# Mutating a nanobody against a Streptococcus suis protein

The target is the DUF4325 domain-containing protein from Streptococcus suis.

Target sequence: MITIRLNFKKSLIAISGREFGKDVYRNQIRNYLVGNEPVSLEFPDNIEAVASSFPQGLFSEELEKIGYEGVRKKYSVHSNVDGFVENFWESFE

Starting nanobody, numbered sequentially along the chain: QVQLVESGGGLVQAGGSLRLSCAASGATFSSLAITWFRQAPGKEREFVAAVGPDGSYTTYLPSVKGRFTISRDNAKNTVYLQMSSLKPEDTAVYYCGGLRGRISRDADDIAYWGQGTQVTVSS

The predicted pose of the binder on its target:
């Protein structure tokens, strides 16, 4: 299990956008991956919501490699914000 | 490339209502999150309310929550701020700001600004 604590500017409240998602993957996730090991992504408390295009950008390279079902099996998402995890995965679909 | 134009400001008595509009031209409006800030004389710009690009996510300054409502009509490239139960403390120049795909409470993060519209609430 690899745990990645995602980092965002403290002034940000919500994130969206496919290109921003791709940048977060490249800058904060890709270099920490170990083979097919499961990954836990931890979002900081200041991020209250994501839009549908952000998760699709975040996982765009992984989707090409392991598909939608593979991403859902490999990645878990954690947040202290009520409802965030459900919103994240609903936005991805 | 994106131009934002506010309208709807004016003079209103305390307890009254105003609706501000933020109209966009030039660029793809639907990719922008729109945030209203306000600035009273001698103060820094203060976050008021924001709406995400598709309109599904909104957030408010606690002191205006329940009194102000932000909404958007992407067919008209316009965001609205409905202000009700106005107080003298709401007196400020109101600015709409645009940021691709992100909402921030920090005015320095905003990419596109309108010119501002004056709201004056008299007692």
């Amino acid at each position: 299990m690899i745990t990645i604590r995602l980092n965002f500017k403290k002034s940000l409240i919500a994130i969206s956008g496919r290109e921003f998602g791709k940048d977060v993957y490249r800058n904060q996730i890709r270099n920490y991956l170990v083979g097919n090991e499961p990954v836990s992504l931890e979002f900081p408390d200041n991020i209250e919501a994501v839009a549908s295009s952000f998760p699709q950008g975040l996982f765009s390279e992984e989707l090409e490699k392991i598909g939608y079902e593979g991403v859902r099996k490999k990645y878990s998402v954690h947040s202290n914000v009520d409802g965030f995890v459900e919103n994240f995965w609903e936005s991805f679909e | 490339q994106v131009q934002l134009v506010e309208s709807g400001g004016g003079l209103v008595q305390a307890g009254g209502s105003l609706r501000l509009s933020c109209a966009a031209s030039g660029a793809t409006f639907s990719s922008l999150a729109i945030t209203w800030f306000r600035q009273a004389p001698g103060k820094e710009r203060e976050f008021v309310a924001a709406v995400g690009p598709d309109g599904s996510y909104t957030t408010y300054l606690p002191s205006v929550k329940g009194r102000f409502t932000i909404s958007r009509d992407n067919a008209k490239n316009t965001v609205y701020l409905q202000m009700s139960s106005l107080k003298p403390e709401d007196t400020a120049v109101y600015y709409c700001g645009g940021l691709r795909g992100r909402i921030s409470r920090d005015a320095d993060d905003i990419a596109y600004w309108g010119q501002g519209t004056q709201v004056t609430v008299s007692s």

All structures and binding changes here are computational predictions, not measurements.

## Trial 1: Y57K/R102M

Problem: Binder Y57, in CDR2, rests against target A14 and A49 and hydrogen-bonds to target E48. Binder R102, in CDR3, lies against target L12 and F20. Does Y57K/R102M make a better binder?

Solution: No, a worse one is predicted, and the starting sequence remains the working design. The variant cannot be placed reliably on the target. Losing the aromatic ring may matter, but the two mutations cannot be judged separately.

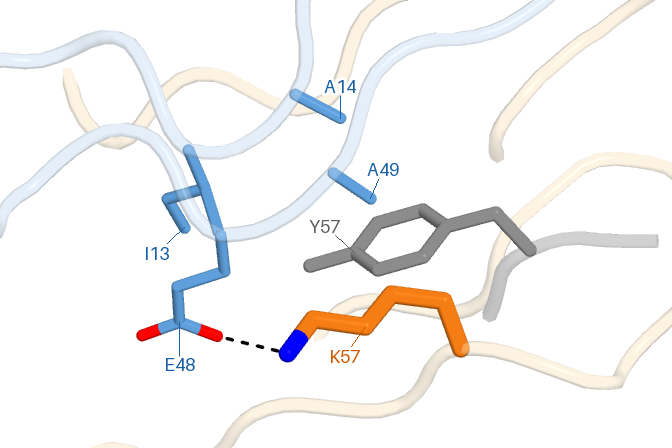
Y57K near target I13, A14, E48 and A49, with the old side chain gray, the new one orange and target residues blue. Each close-up shows one of several predicted models, with close polar atoms joined by dashes; only those that persist from model to model count as bonds in the text.

## Trial 2: S104V

Problem: Binder S104, in CDR3, hydrogen-bonds to both the backbone and side chain of target loop residue S11. Would you keep S104V or drop it?

Solution: Drop it; predicted binding suffers, and the bound arrangement becomes uncertain. Valine has no hydroxyl, so it probably forfeits the bonds that serine makes.

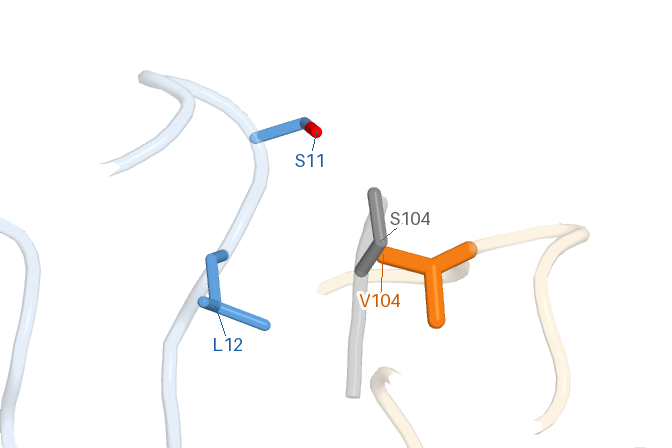
S104V beside target S11 and L12.

## Trial 3: D109S

Problem: Binder D109, in CDR3, lies against target K9, forms a salt bridge with it and hydrogen-bonds to target S11. Judge D109S: does binding drop?

Solution: Yes, computed binding drops, so aspartate stays. No dependable structure emerges, but the likely cost is the charge: serine can hydrogen-bond, yet cannot form a salt bridge with lysine.

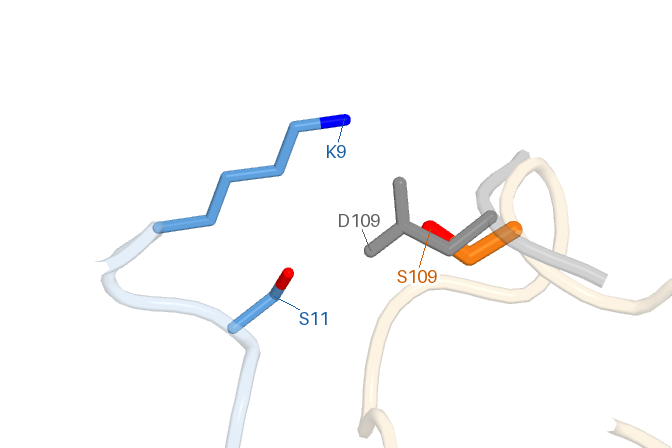
D109S beside target K9 and S11.

## Trial 4: S104N

Problem: S104N puts a polar amide in place of the binder hydroxyl that bonds to target S11. Can it be regarded as beneficial for engaging the target?

Solution: No, it is predicted to be detrimental, and serine stays. The new contacts are uncertain. Polarity alone seems insufficient, perhaps because the longer asparagine holds its bonding groups at an unsuitable distance.

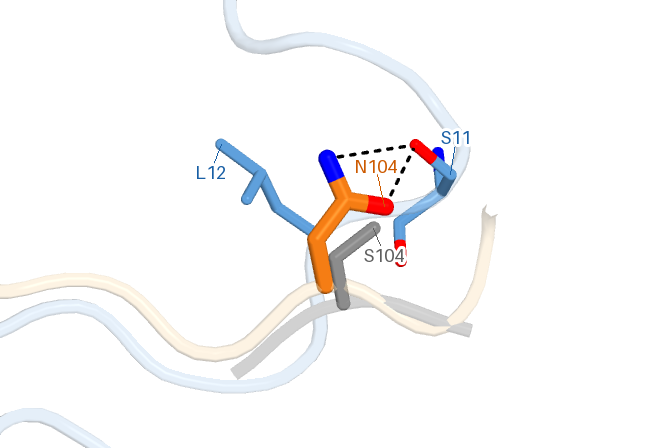
S104N with target S11 and L12.

## Trial 5: P53N/R105W

Problem: Binder P53, in CDR2, only grazes target S16. Binder R105, in CDR3, pairs its backbone with that of target S11, leans on target I13 and forms a salt bridge with target E48. Does P53N/R105W improve the binder?

Solution: No, predicted binding is about the same, and neither mutation is kept. Binder N53 hydrogen-bonds to target S16. Binder W105 loses the salt bridge but retains the other contacts, adding packing against target S11 and a bond to its backbone. Gains and losses may cancel, or both mutations may matter little.

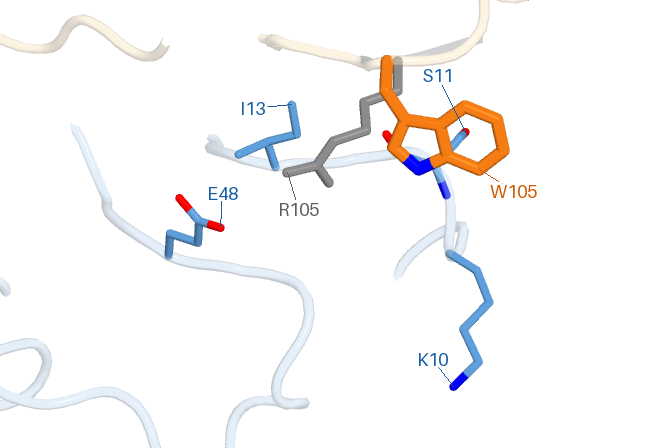
R105W among target K10, S11, I13 and E48.

## Trial 6: R102K/I103G

Problem: Binder R102 touches target L12 and F20. Its CDR3 neighbor I103 grips target strand residues I13 and A14 through both backbone hydrogen bonds and packing. Would you keep R102K/I103G or drop it?

Solution: Drop it; modelled binding suffers, with no trustworthy placement. Glycine removes a hydrophobic side chain and may loosen the paired backbone, although the lysine could share the blame.

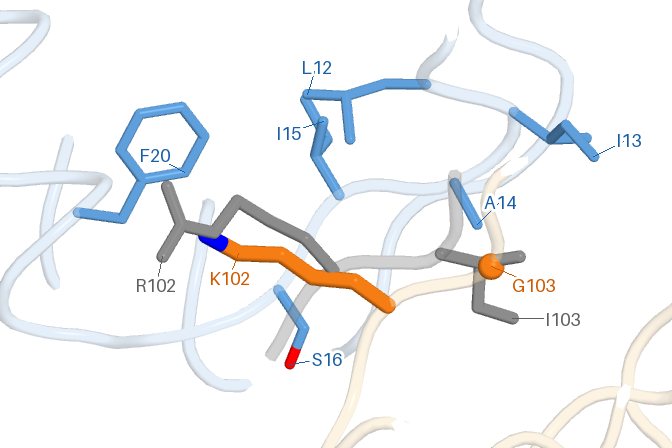
R102K/I103G with target L12, I13, A14, I15, S16 and F20.

## Trial 7: S104R

Problem: S104R exchanges the binder serine bonded to target S11 for a long, positive side chain. Does binding drop?

Solution: Yes, it is predicted to drop, and the working design is unchanged. Arginine's contacts cannot be assigned with confidence. With valine and asparagine also faring worse, the simplest inference is that this site favors a small hydroxyl side chain.

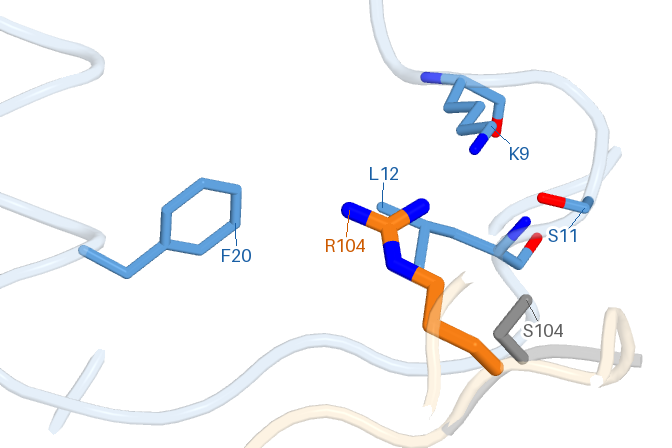
S104R laid onto the earlier design's pose, near target K9, S11, L12 and F20.

## Trial 8: G101E

Problem: Binder G101, in CDR3, hydrogen-bonds to target S16 through its backbone. Can G101E be regarded as beneficial?

Solution: Yes, the prediction is favorable, and G101E joins the working design. Glutamate preserves those bonds, settles against target S16 and G17 and hydrogen-bonds to the backbone of target helix residue F20. The gain plausibly comes from reaching new surface without giving up existing contacts; a carboxylate is a good partner for an exposed backbone NH.

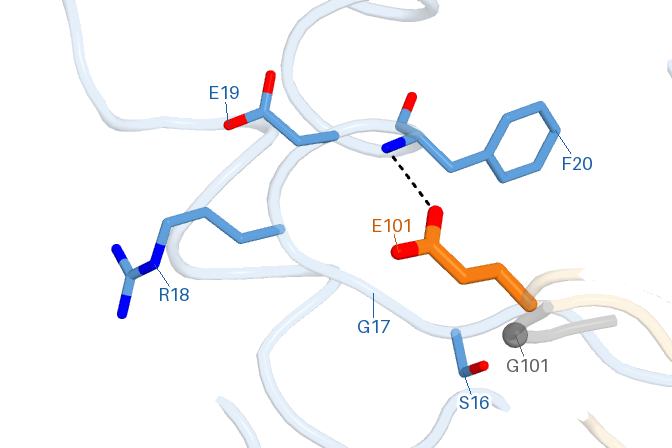
G101E alongside target S16, G17, R18, E19 and F20.

## Trial 9: Y57V

Problem: Binder Y57 covers target A14 and A49 and bonds to target E48. Does Y57V, with its compact hydrophobic side chain, make a better binder?

Solution: No, a worse one in the model, so tyrosine stays. The complex is too uncertain to read, but valine is probably too short to cover the surface that the ring spans.

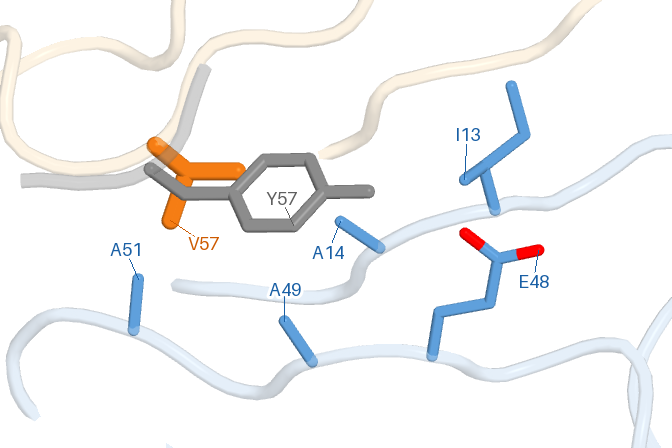
Y57V near target I13, A14, E48, A49 and A51.

## Trial 10: G52L

Problem: Binder G52, in CDR2, makes no consistent contact with the target. Would you keep G52L or drop it?

Solution: Keep it; predicted binding improves greatly, and the working design becomes G52L/G101E. Leucine nestles against target A14 and S16. Elsewhere, binder framework residue F47 now meets target I13, and binder R102 reaches target I15. Leucine seems to fill vacant space and help the surrounding surfaces sit together.

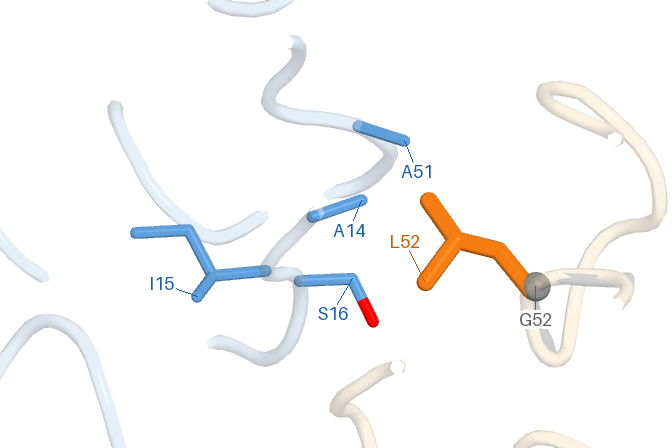
G52L facing target A14, I15, S16 and A51.

## Trial 11: R105P

Problem: In the working design, binder R105 shares a backbone hydrogen bond with target S11 and touches target I13. Judge R105P: does binding drop?

Solution: No, it holds about steady in the prediction, and arginine stays. Proline lacks a backbone NH and loses the bond, but still touches target I13. Binder L52 gains contact with target I15, while binder F47, D54 and R102 lose contacts with target I13, S52 and I15, respectively. The contacts do not explain why these losses cost so little.

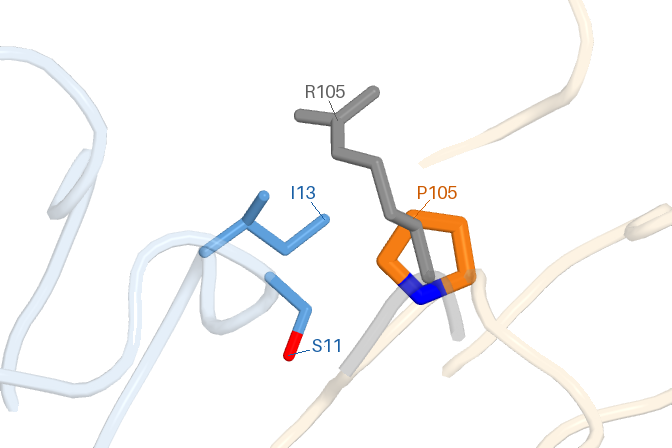
R105P beside target S11 and I13.

## Trial 12: S104P/R105P

Problem: Binder S104 and R105 both hydrogen-bond to target S11, and the arginine also rests on target I13. Can S104P/R105P be regarded as beneficial?

Solution: No, it is predicted to be severely detrimental and is discarded. No reliable complex emerges. Since R105P alone is tolerated, the damage probably comes from S104P, through the lost hydroxyl or the rigidity of consecutive prolines.

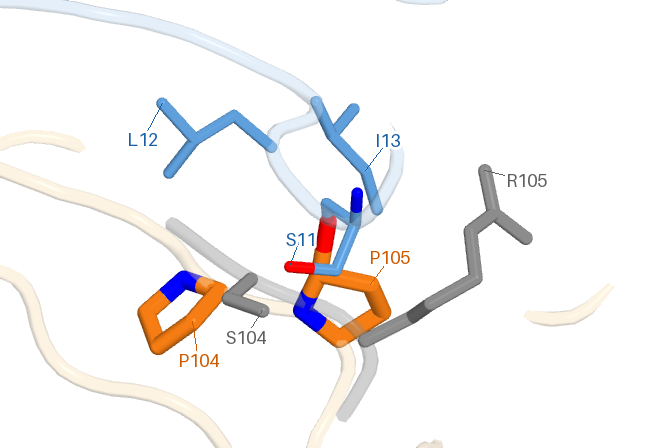
S104P/R105P with target S11, L12 and I13.

## Trial 13: I103A

Problem: Binder I103 meets target I13 and A14 with both its backbone and its side chain. Does trimming it with I103A make a better binder?

Solution: No, a weaker one is expected, and isoleucine stays. Alanine keeps the backbone bonds but loses the packing, and binder R102 loses touch with target I15. Backbone pairing apparently works better here with a hydrophobic side chain covering the target strand.

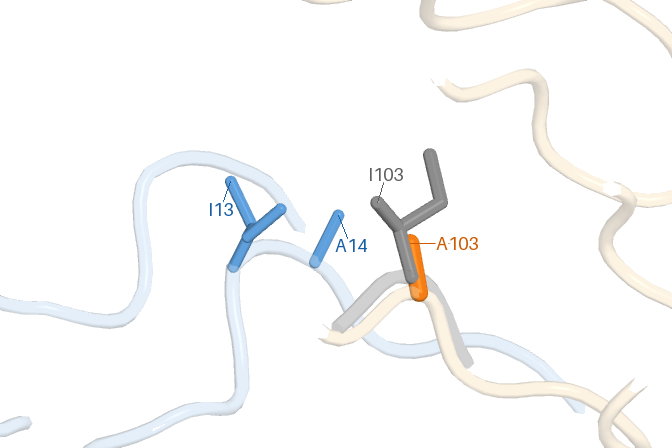
I103A against target I13 and A14.

## Trial 14: L52Y/S104N

Problem: Binder L52 sits against target A14 and S16, while binder S104 bonds to target S11. Would you keep L52Y/S104N or drop it?

Solution: Drop it; computed binding suffers badly, and the placement is unreliable. S104N is already unfavorable alone in trial 4. Tyrosine may also crowd the space that leucine fills, but its own effect is not isolated.

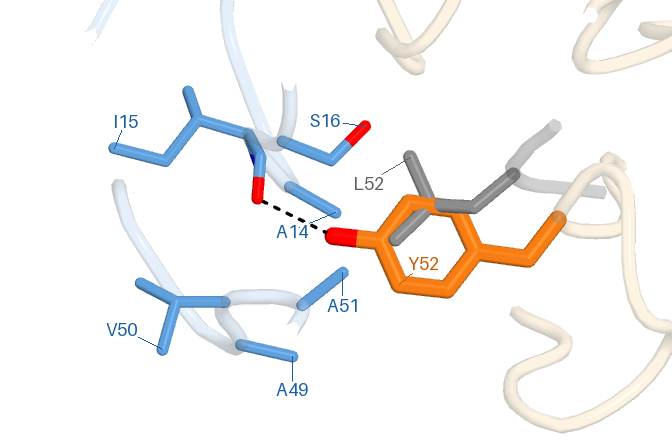
L52Y among target A14, I15, S16, A49, V50 and A51.

## Trial 15: Y57F

Problem: Binder Y57 contacts target A14 and A49 and hydrogen-bonds to target E48. Y57F removes only its hydroxyl. Does binding drop?

Solution: No, modelled binding holds about steady, and the working design keeps tyrosine. Phenylalanine loses the hydrogen bond but lies across target I13, A14, E48 and A49. Set beside Y57V, this suggests that the ring matters more than the hydroxyl.

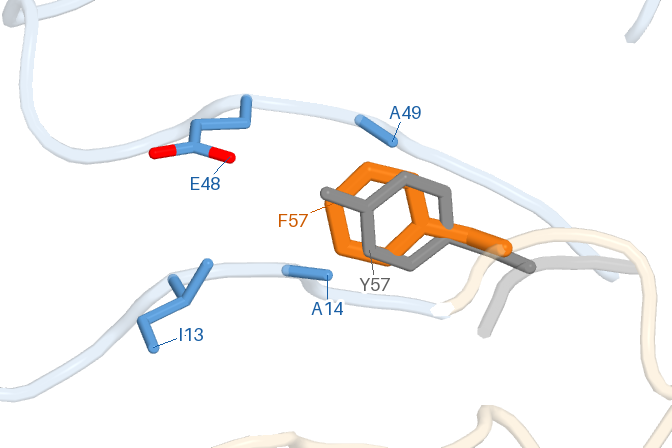
Y57F over target I13, A14, E48 and A49.

## Trial 16: R102G/D106A

Problem: Binder R102 stretches along target L12, I15 and F20, while binder D106, also in CDR3, just brushes target S11. Can R102G/D106A be regarded as beneficial?

Solution: Yes, a large benefit is predicted, and both mutations enter the working design. Binder G102 bonds through its backbone to target S16, and binder A106 still only brushes target S11. Binder L52, P53 and D54 gain packing against target V50, S16 and A51, respectively. Binder D54 gives up a hydrogen bond to target S52, and binder E101 loses a backbone bond to target S16 and contact with target G17.

Removing arginine's bulk may let CDR2 settle closer, but neither mutation can be credited alone.

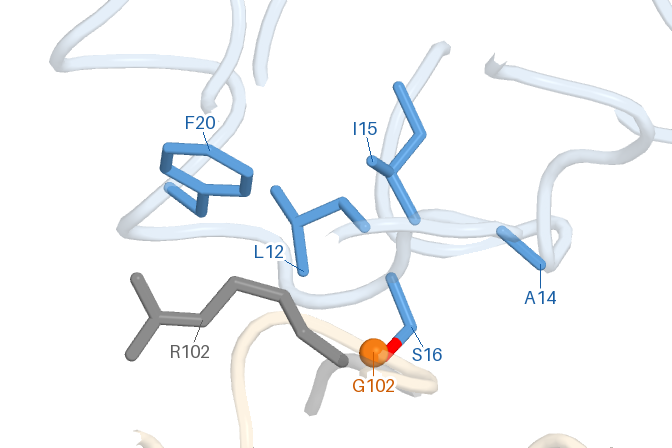
R102G near target L12, A14, I15, S16 and F20.

## Trial 17: Y57F

Problem: Binder Y57 now lies across target I13, A14, E48 and A49, still hydrogen-bonding to that glutamate. Does Y57F make a better binder in this setting?

Solution: No, predicted binding is essentially no different, so tyrosine remains. Phenylalanine covers the same residues, and binder T59 gains contact with target I13. Again the hydroxyl appears dispensable.

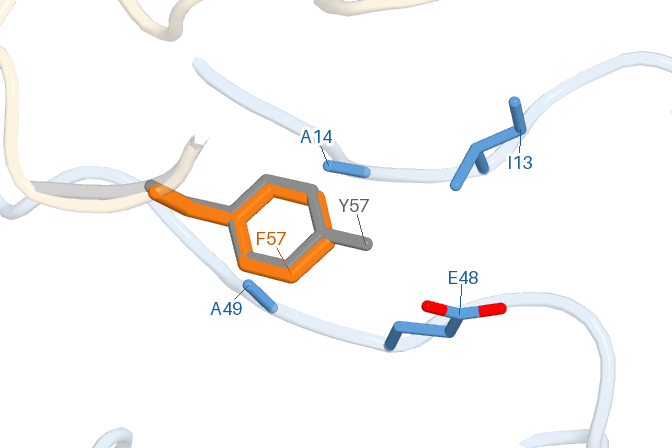
Y57F with target I13, A14, E48 and A49.

## Trial 18: G102T

Problem: Binder G102 hydrogen-bonds to target S16 through its backbone. Would you keep G102T, which adds a small branched side chain, or drop it?

Solution: Drop it; predicted binding suffers. Threonine trades that bond for packing against target L12, I15 and F20. Binder E101 gains bonds to target S16 and binder T59 touches target I13, but the packing that binder L52, P53 and D54 acquire in trial 16 disappears. This supports the idea that a side chain here, despite making contacts of its own, hinders the fit of CDR2.

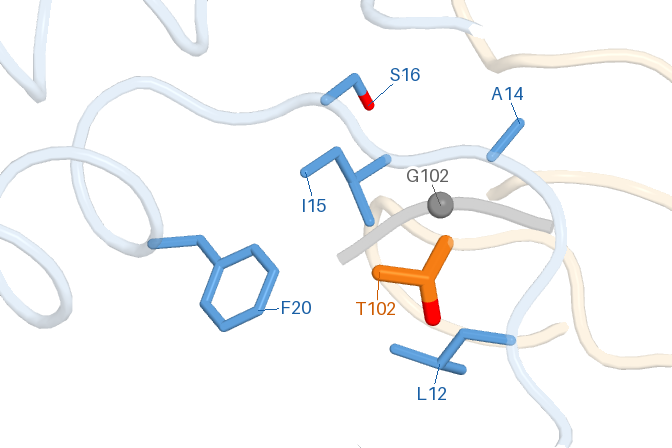
G102T near target L12, A14, I15, S16 and F20.

## Trial 19: R100Y

Problem: Binder R100, in CDR3, uses its backbone to hydrogen-bond to target S16. Judge R100Y: does binding drop?

Solution: No, computed binding stays about level, and arginine is retained. Tyrosine makes the same backbone bond, so the side chain probably contributes little to the interface.

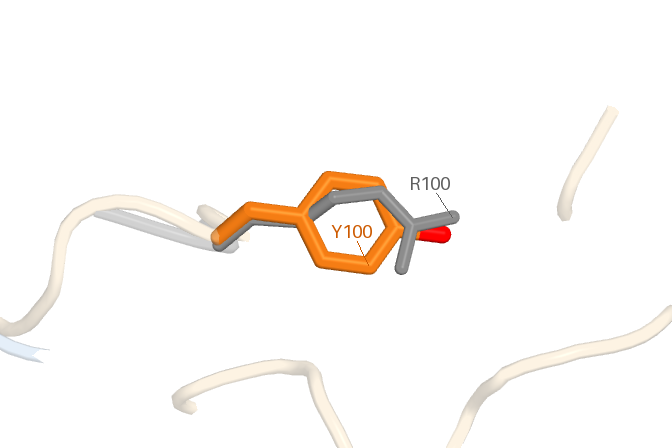
R100Y, with no target residue close enough to be drawn.

## What the target wants from a binder

The best design overall carries G52L/G101E/R102G/D106A. It is predicted to bind far better than the starting nanobody, and its interface is modelled with confidence.

Final sequence: QVQLVESGGGLVQAGGSLRLSCAASGATFSSLAITWFRQAPGKEREFVAAVLPDGSYTTYLPSVKGRFTISRDNAKNTVYLQMSSLKPEDTAVYYCGGLREGISRAADDIAYWGQGTQVTVSS

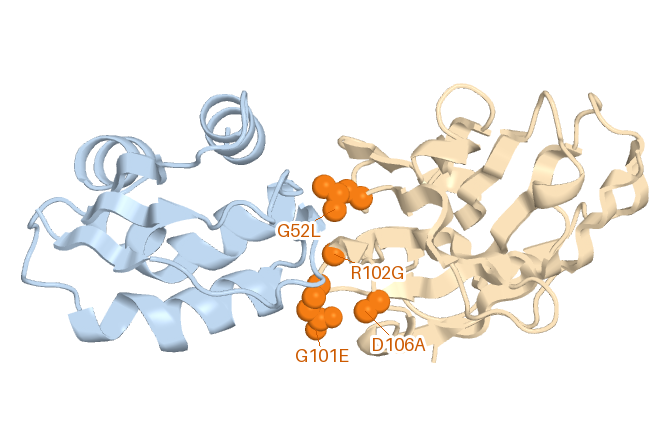
The whole final complex, with the target pale blue, the binder pale orange and side chains that differ from the start as orange spheres.

The predictions favor a CDR3 whose backbone pairs with target S11, I13, A14 and S16, supported by well-matched side chains. On the binder, these are a substantial hydrophobic residue at 103 over target I13 and A14, serine at 104 for target S11, and a negative charge at 109 for target K9. Glutamate at binder position 101 extends the interface to target F20. Glycine is favored over threonine at binder position 102, while the separate value of D106A is unknown.

In CDR2, the predictions favor leucine at 52, which ends up against target A14, V50 and A51, and an aromatic ring at 57, either tyrosine or phenylalanine, over target I13, A14, E48 and A49. Binder positions 100 and 105 appear more tolerant.

They disfavor shrinking binder residues 57 or 103, replacing the serine at 104, removing the charge at 109, or restoring a side chain at 102. An added contact seems to help only when the rest of the interface can still sit closely against the target.